Designing an antibody against a Streptomyces acyl carrier protein

The target is an acyl carrier protein from an unclassified Streptomyces: MTMIANIDDLRAQIAGALEVEPEEVADEAHFTEELDFDSLMLLEVATRVEKKYGIPVDDVLVSGAQSLAELHAFVVSKTADESAA

The starting antibody Fv, numbered sequentially along its heavy (H:) and light (L:) chains, is: VH: DVQLQESGPSLVKPSQTLSLTCSVTGDSITIDGLSWIRKFPGNRLEYMGYVRVDGKTYYNPSLKSRISITRDTSKNQYYLDLNSVTTEDTATYYCANLANSYWGQGTLVTVSA VL: DIVLTQSPATLSVTPGNSVSLSCRASQSIGIHLHWYQQKSHESPRLLIKFGDFLQSGIPSRFSGSGSGTDFTLSINSVETEDFGMYFCQQTHSRNLTFGGGTKLEIK

Predicted starting complex, target first:
Amino acid sequence: MTMIANIDDLRAQIAGALEVEPEEVADEAHFTEELDFDSLMLLEVATRVEKKYGIPVDDVLVSGAQSLAELHAFVVSKTADESAA
Amino acid sequence: DVQLQESGPSLVKPSQTLSLTCSVTGDSITIDGLSWIRKFPGNRLEYMGYVRVDGKTYYNPSLKSRISITRDTSKNQYYLDLNSVTTEDTATYYCANLANSYWGQGTLVTVSA
Amino acid sequence: DIVLTQSPATLSVTPGNSVSLSCRASQSIGIHLHWYQQKSHESPRLLIKFGDFLQSGIPSRFSGSGSGTDFTLSINSVETEDFGMYFCQQTHSRNLTFGGGTKLEIK
Repeated sequence: MTMIANIDDLRAQIAGALEVEPEEVADEAHFTEELDFDSLMLLEVATRVEKKYGIPVDDVLVSGAQSLAELHAFVVSKTADESAA
Repeated sequence: DVQLQESGPSLVKPSQTLSLTCSVTGDSITIDGLSWIRKFPGNRLEYMGYVRVDGKTYYNPSLKSRISITRDTSKNQYYLDLNSVTTEDTATYYCANLANSYWGQGTLVTVSA
Repeated sequence: DIVLTQSPATLSVTPGNSVSLSCRASQSIGIHLHWYQQKSHESPRLLIKFGDFLQSGIPSRFSGSGSGTDFTLSINSVETEDFGMYFCQQTHSRNLTFGGGTKLEIK
């Protein structure tokens, strides 16, 4: 079954990793330069994405996604690709 | 702001090991991983591999038997070792954090007898 | 390996005109295609992520489009500072690959 990633679900995952409220995670805010992500938070986000959507941690990390909008586009595309394969 | 800088020898003899260091300086933000990329004469770019912040690595299969990428988190340094080089390894070598688009300046390494 | 084929190899343009650069992947890569600019003696500069995400600090005359196998970088009203090499790069596979590049030069 293909999970269609909802941007607000991803916002909640990111907010959880940052220990902030979801409304503090703007769609275009840069993770490391605006939201003050460190390397462990980036790895935690990748781990949460793997658990929720089945996308390997390495694929998330190499994707280069550095905002909620980019991560959402990546997840939607990655889950569509894997469903078609 | 984060800065990456490659250092090491500019000339290496065939059959030796090419060893480079990438030094990360600037803000205290820890990058999530470090990649090595090289640019051959003729402008062809080749991804060599990465090391993650947790120490896990991935290597381009074409280099897998010759490459080692390591790090020293206490020094904020990352290392590339490429064994058994030939003249075909002559290239400009870059270290990069691709996720944030931080690139070093690149260092030309010539492999020549 | 996923092969990225860029065309044309060289594109000559008069400043003020618009151009499109092509990148074609040997298999579907979804949106996992990124565009870089590289000028002589400089490191690559990221322009576009994921096919169409314009990066901060990049002029709005740059745009990207495409998904699957066919991707385009467009530059509206080319300026003299835009001349140089352009590379596409894919992250669909962690064995990352780059295209062969397109040289944008003054006509």

All structures and binding effects here are inferred by computation, and none has been measured.

What happens with the paired swaps H:R52S/H:A99M? The design ranks far lower than the start. Originally, H:Arg52 in CDR-H2 forms a salt bridge with the target's Asp58 and rests against Leu61, while H:Ala99 in CDR-H3 meets Gln66 (unprefixed residues are the target's). The variant has no reliable pose, and this design alone cannot say which swap is responsible.

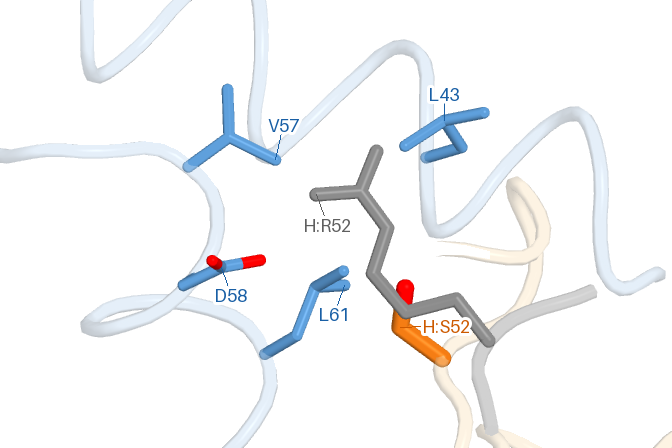
H:R52S laid onto the earlier pose near Asp58 and Leu61, with the old side chain gray, the new one orange and target residues blue. In every panel, a dashed line is a polar contact in that particular model; the description keeps to bonds found in a majority of the models.

How does H:Y50A fare? It is a much poorer predicted binder. H:Tyr50, also in CDR-H2, hydrogen-bonds to Asp58 and lies against Val62. Alanine has neither the hydroxyl nor the ring, which may explain why no dependable pose emerges.

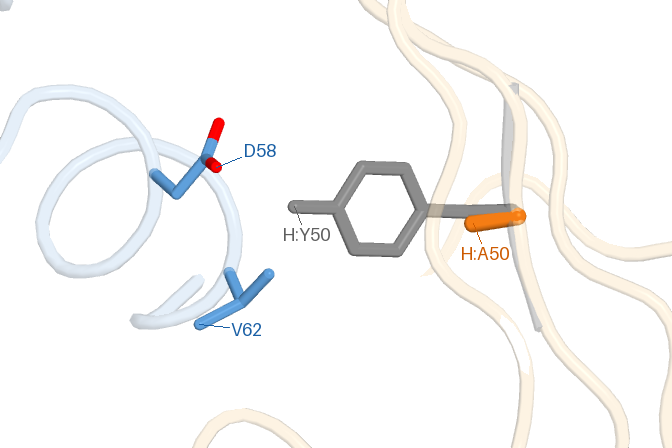
H:Y50A superimposed on the earlier pose, with Asp58 and Val62.

What about H:R52K? It underperforms badly in silico. Lysine keeps the positive charge, yet its placement on the target is uncertain. Charge alone seems insufficient at Asp58, perhaps because arginine's flat guanidinium group can pair with both oxygens of a carboxylate.

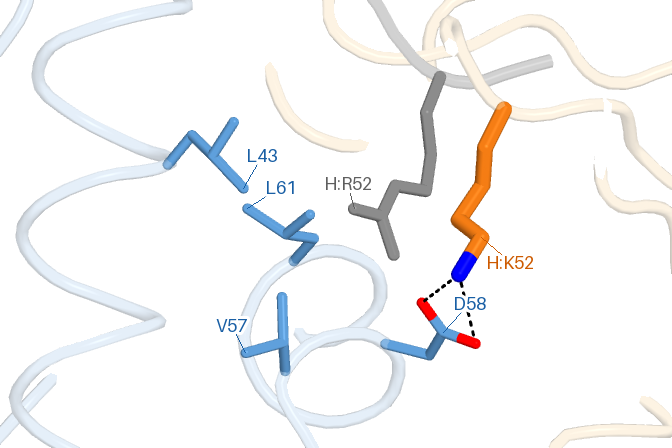
H:R52K beside Leu43, Val57, Asp58 and Leu61.

What does H:A99M do alone? It ranks higher and becomes the current lead. Alanine reaches only Gln66, whereas methionine also meets Leu42 and Gly64, so its long, flexible, nonpolar side chain probably fills unused space. H:Tyr50 gains packing on Asp58 and H:Leu98 on Leu61, while H:Asn100 leaves Gln66. This points to H:R52S as the trouble in the earlier pair.

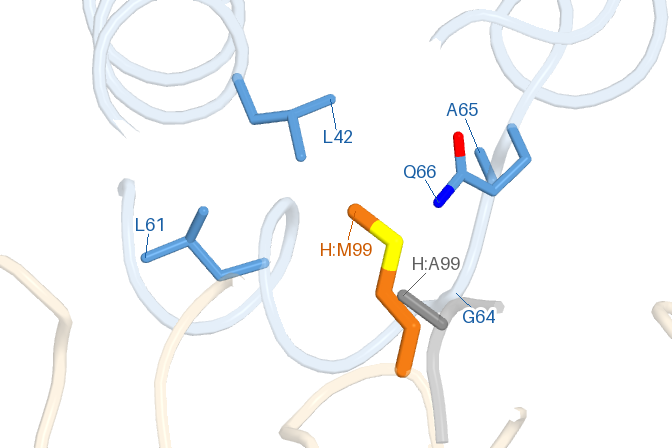
H:A99M among Leu42, Leu61, Gly64, Ala65 and Gln66.

Where does H:R52G leave the design? It ranks about level with the current lead and is not kept. The Asp58 salt bridge and Leu61 contact vanish, and glycine merely grazes Ser39. The antibody adopts a different pose, so the tie does not show that arginine is dispensable in the original one.

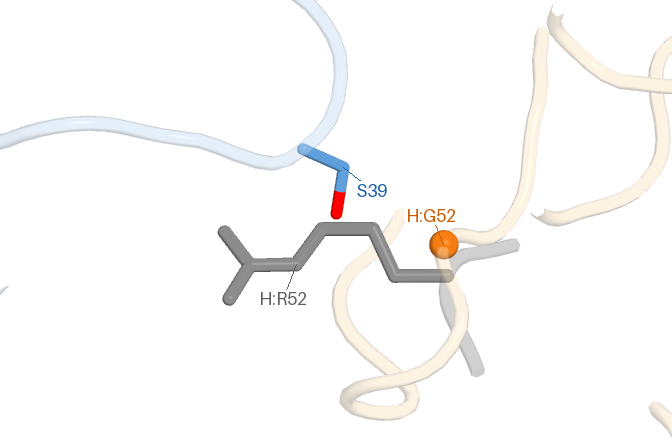
H:R52G near Ser39, with the old binder laid onto the new pose.

What follows from H:Y50P? By the model, the design is far less likely to bind, and no trustworthy pose appears. Like alanine, proline cannot replace tyrosine's hydrogen bond to Asp58 or its broad packing on Asp58 and Val62. Both results suggest that the tyrosine side chain matters.

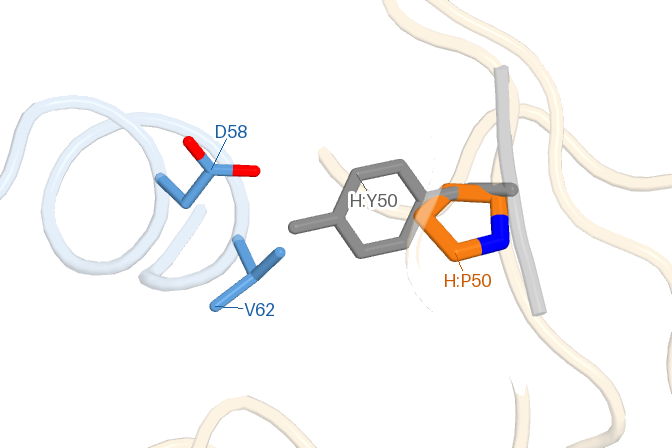
H:Y50P laid onto the earlier pose, with Asp58 and Val62.

How does L:S28Y compare? Predicted binding is essentially unchanged, and the current lead stays. L:Ser28 in CDR-L1 has no consistent contact, while tyrosine reaches Asp81 near the target's C-terminus. Contact at this edge apparently adds little.

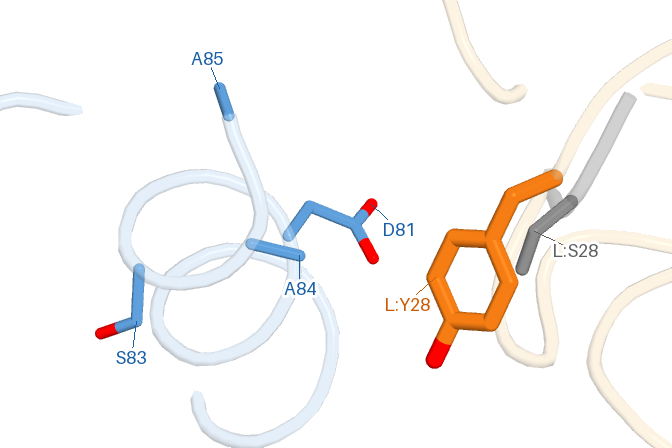
L:S28Y near Asp81, Ser83, Ala84 and Ala85.

What is the effect of H:R52L? The design ranks far lower and lacks a credible pose. Leucine might in principle suit Leu61, but it cannot form the salt bridge with Asp58. Nonpolar bulk seems no substitute for arginine.

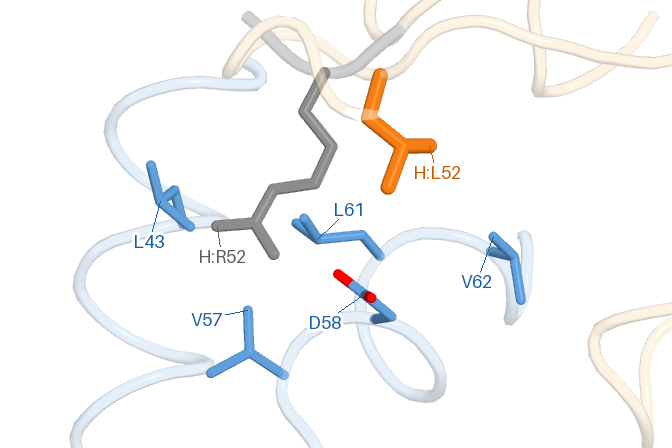
H:R52L beside Val57, Asp58, Leu61 and Val62.

And L:F50R? It is a far poorer predicted binder. L:Phe50 in CDR-L2 lies against Ser63, Gly64, Ala65, Glu70 and Phe74. Arginine could conceivably pair with Glu70, but the model finds no convincing pose. This patch probably prefers a flat, nonpolar ring to a charge that is costly to bury.

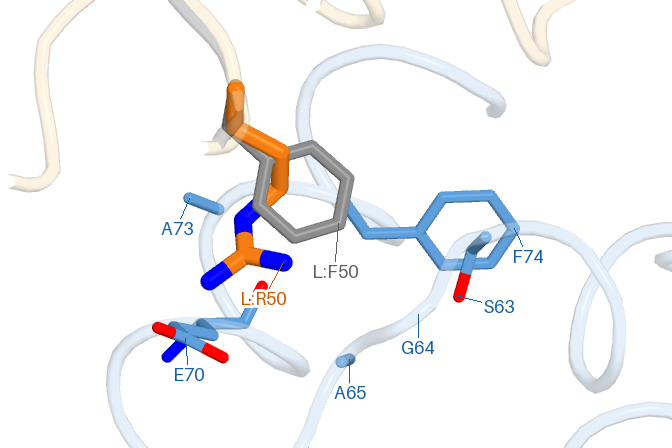
L:F50R on the earlier pose, with Ser63, Gly64, Ala65, Glu70 and Phe74.

What comes of H:V53F/L:H32L? The pair outperforms the current lead in silico and replaces it. In CDR-H2, H:Phe53 keeps valine's contacts with Ser39 and Leu43 and adds Leu40. In CDR-L1, L:Leu32 trades histidine's hydrogen bond to Ser77 for packing there, while staying against Phe74 and Lys78. Elsewhere, H:Ile31 gains a backbone hydrogen bond to Ser39, H:Leu98 meets Val62, and H:Asp54 leaves Leu43. More nonpolar contact is a plausible explanation, but neither swap can be credited separately.

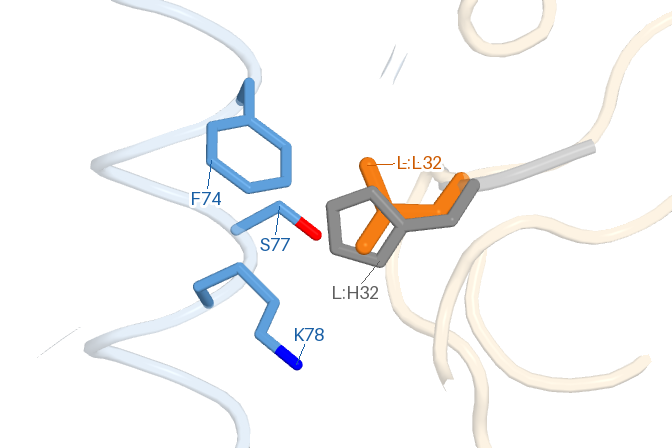
L:H32L with Phe74, Ser77 and Lys78.

What does L:T91V change? The design is a better predicted binder and is carried forward as the current lead. L:Thr91 in CDR-L3 only brushes Val62 and Ser63, whereas valine, with a methyl in place of the hydroxyl, settles against Ser63. L:His34 gains a hydrogen bond to the Ser63 backbone, L:Lys49 packs against Glu70, and L:Gln55 hydrogen-bonds to it. The benefit may come partly from these neighbors seating better.

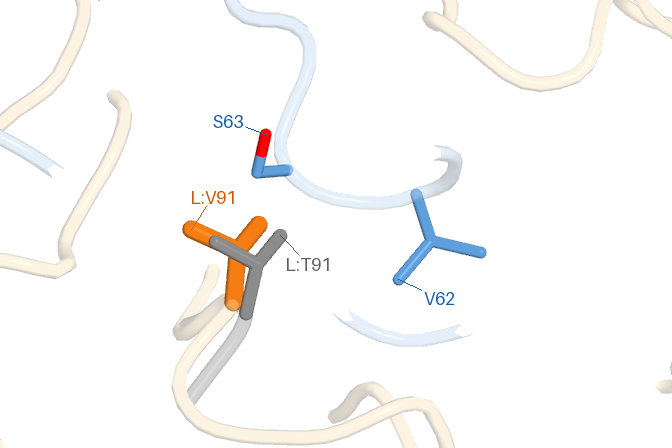
L:T91V beside Val62 and Ser63.

How does L:F53L do? It ranks lower. L:Phe53 in CDR-L2 covers Ala69, Glu70 and Ala73, but leucine retains only Glu70. Packing is also lost between H:Met99 and Leu42, L:Ile31 and Ser77, and L:Lys49 and Gly64. A broad ring likely suits the shallow helix surface formed by these alanines.

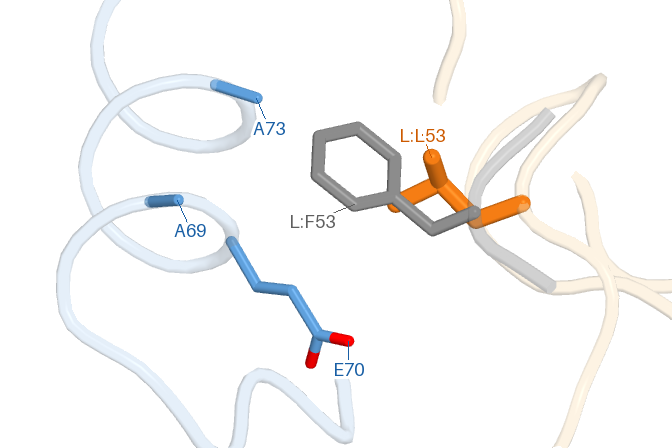
L:F53L with Ala69, Glu70 and Ala73.

What happens with L:L96Y? The model rates it less likely to bind. Both leucine and tyrosine at this CDR-L3 position contact Val62, but L:Arg94 loses its backbone hydrogen bond to Asp59. The larger ring may disturb the loop without offering anything in return.

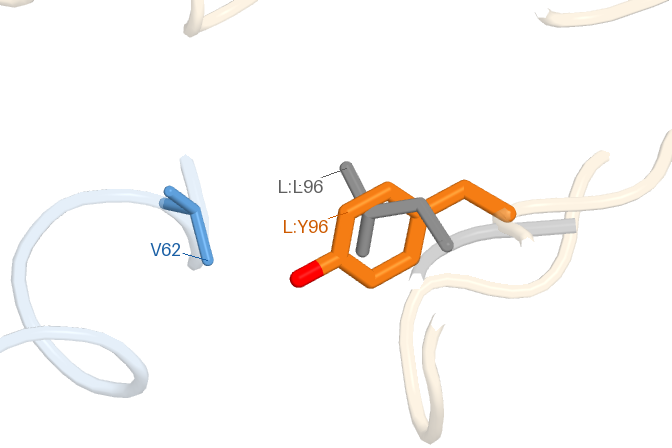
L:L96Y next to Val62.

Where does H:L98I land? It performs about the same in silico and is not adopted. Isoleucine at this CDR-H3 position keeps Leu61 and adds Val62, and the backbones of H:Ile29 and Ser39 form a hydrogen bond. These additions bring no clear gain, suggesting that either aliphatic shape serves.

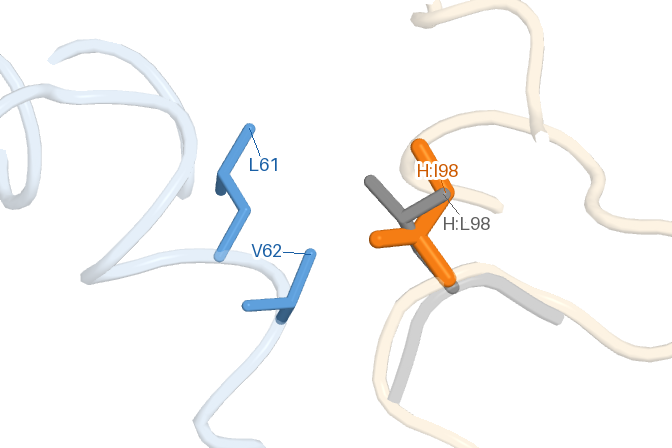
H:L98I with Leu61 and Val62.

What about combining H:R52P/L:L96Y? The design underperforms the current lead in silico. Proline gives up the salt bridge and Leu61 contact, scarcely reaching Asp58. L:Tyr96 stays on Val62 and hydrogen-bonds to Asp59, and H:Asp32 gains packing on Ser39. However, H:Tyr50 loses its hydrogen bond to Asp58, and L:Arg94 loses both its Asp58 packing and its backbone bond to Asp59. Since L:L96Y ranks lower by itself, proline's share is unclear.

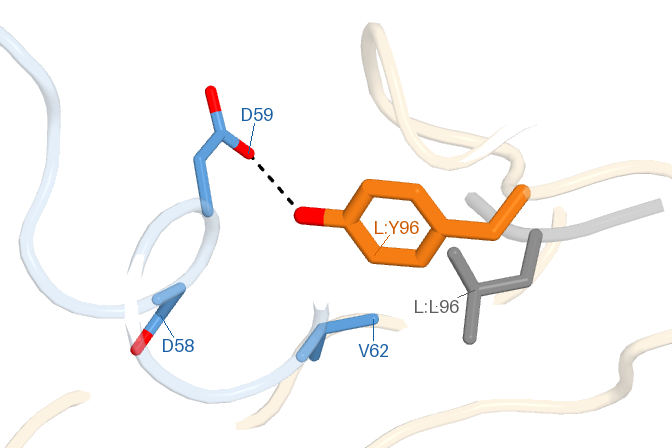
L:L96Y with Asp58, Asp59 and Val62.

How does L:H34L turn out? Its rank hardly moves, and the current lead stands. L:His34 in CDR-L1 hydrogen-bonds to the Ser63 backbone, while leucine makes only glancing contact with Ser63. That bond appears dispensable, perhaps because leucine also has no polar group to bury.

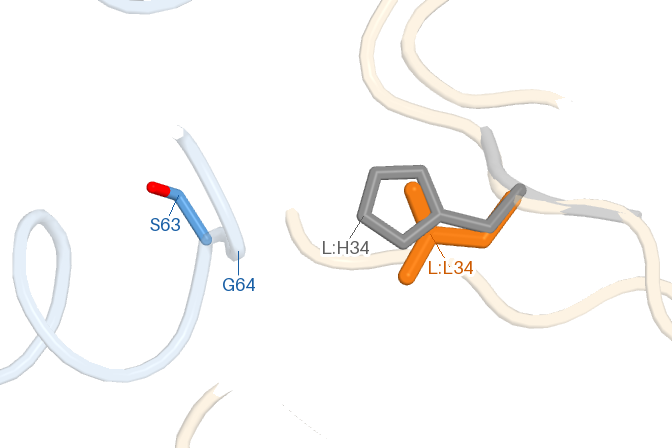
L:H34L near Ser63 and Gly64.

What does H:D32T do? It is about as likely to bind, by the model, and is not kept. H:Asp32 in CDR-H1 skims Ser39, Leu42 and Leu61, whereas threonine sits against Ser39 and Leu42. The contacts do not explain why this closer fit brings no advantage.

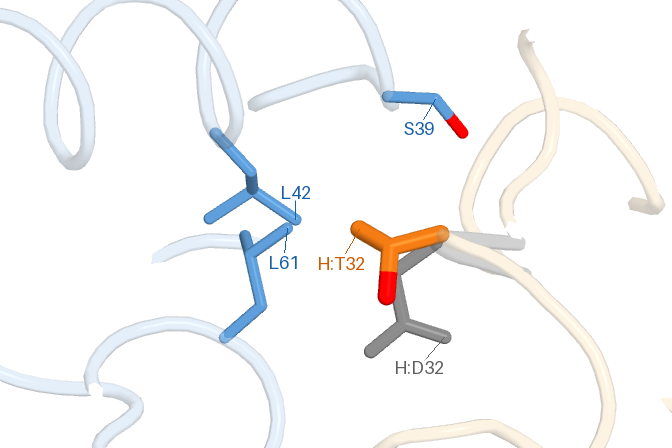
H:D32T with Ser39, Leu42 and Leu61.

The best design overall carries H:V53F/H:A99M/L:H32L/L:T91V. It ranks far higher than the start, and its interface is predicted with confidence. Its sequence is: VH: DVQLQESGPSLVKPSQTLSLTCSVTGDSITIDGLSWIRKFPGNRLEYMGYVRFDGKTYYNPSLKSRISITRDTSKNQYYLDLNSVTTEDTATYYCANLMNSYWGQGTLVTVSA VL: DIVLTQSPATLSVTPGNSVSLSCRASQSIGILLHWYQQKSHESPRLLIKFGDFLQSGIPSRFSGSGSGTDFTLSINSVETEDFGMYFCQQVHSRNLTFGGGTKLEIK

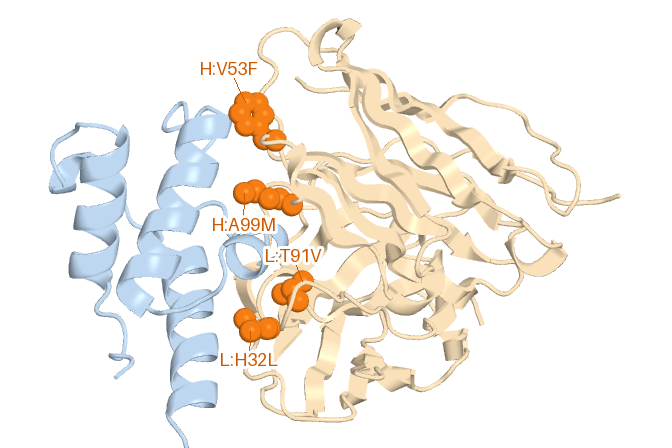
The whole final complex, with the target pale blue, the binder pale orange and side chains that differ from the start as orange spheres.

Against this target, the predictions favor a polar anchor at Asp58 surrounded by nonpolar packing. In this pose, Asp58 takes salt bridges from H:Arg52 and L:Arg94 and a hydrogen bond from H:Tyr50. Aromatic rings are favored at L:Phe50, against Ser63 to Ala65 and Phe74, and at L:Phe53, over Ala69 to Ala73. Alongside them, L:Lys49 and L:Gln55 supply polar partners for Glu70, though neither is varied here.

The predictions also favor a long nonpolar side chain at H:Met99 to reach Leu42, a small one at L:Val91 against Ser63, and H:Phe53 with L:Leu32 as a pair. They argue against replacing H:Tyr50 with alanine or proline, putting arginine at L:50, shrinking the L:53 ring to leucine, or enlarging L:Leu96 to tyrosine. H:Arg52 is best retained, since even lysine ranks far lower and glycine draws level only in a different pose. The swaps tried at L:28, L:34, H:32 and H:98 make little predicted difference, so an added contact does not by itself make a better design.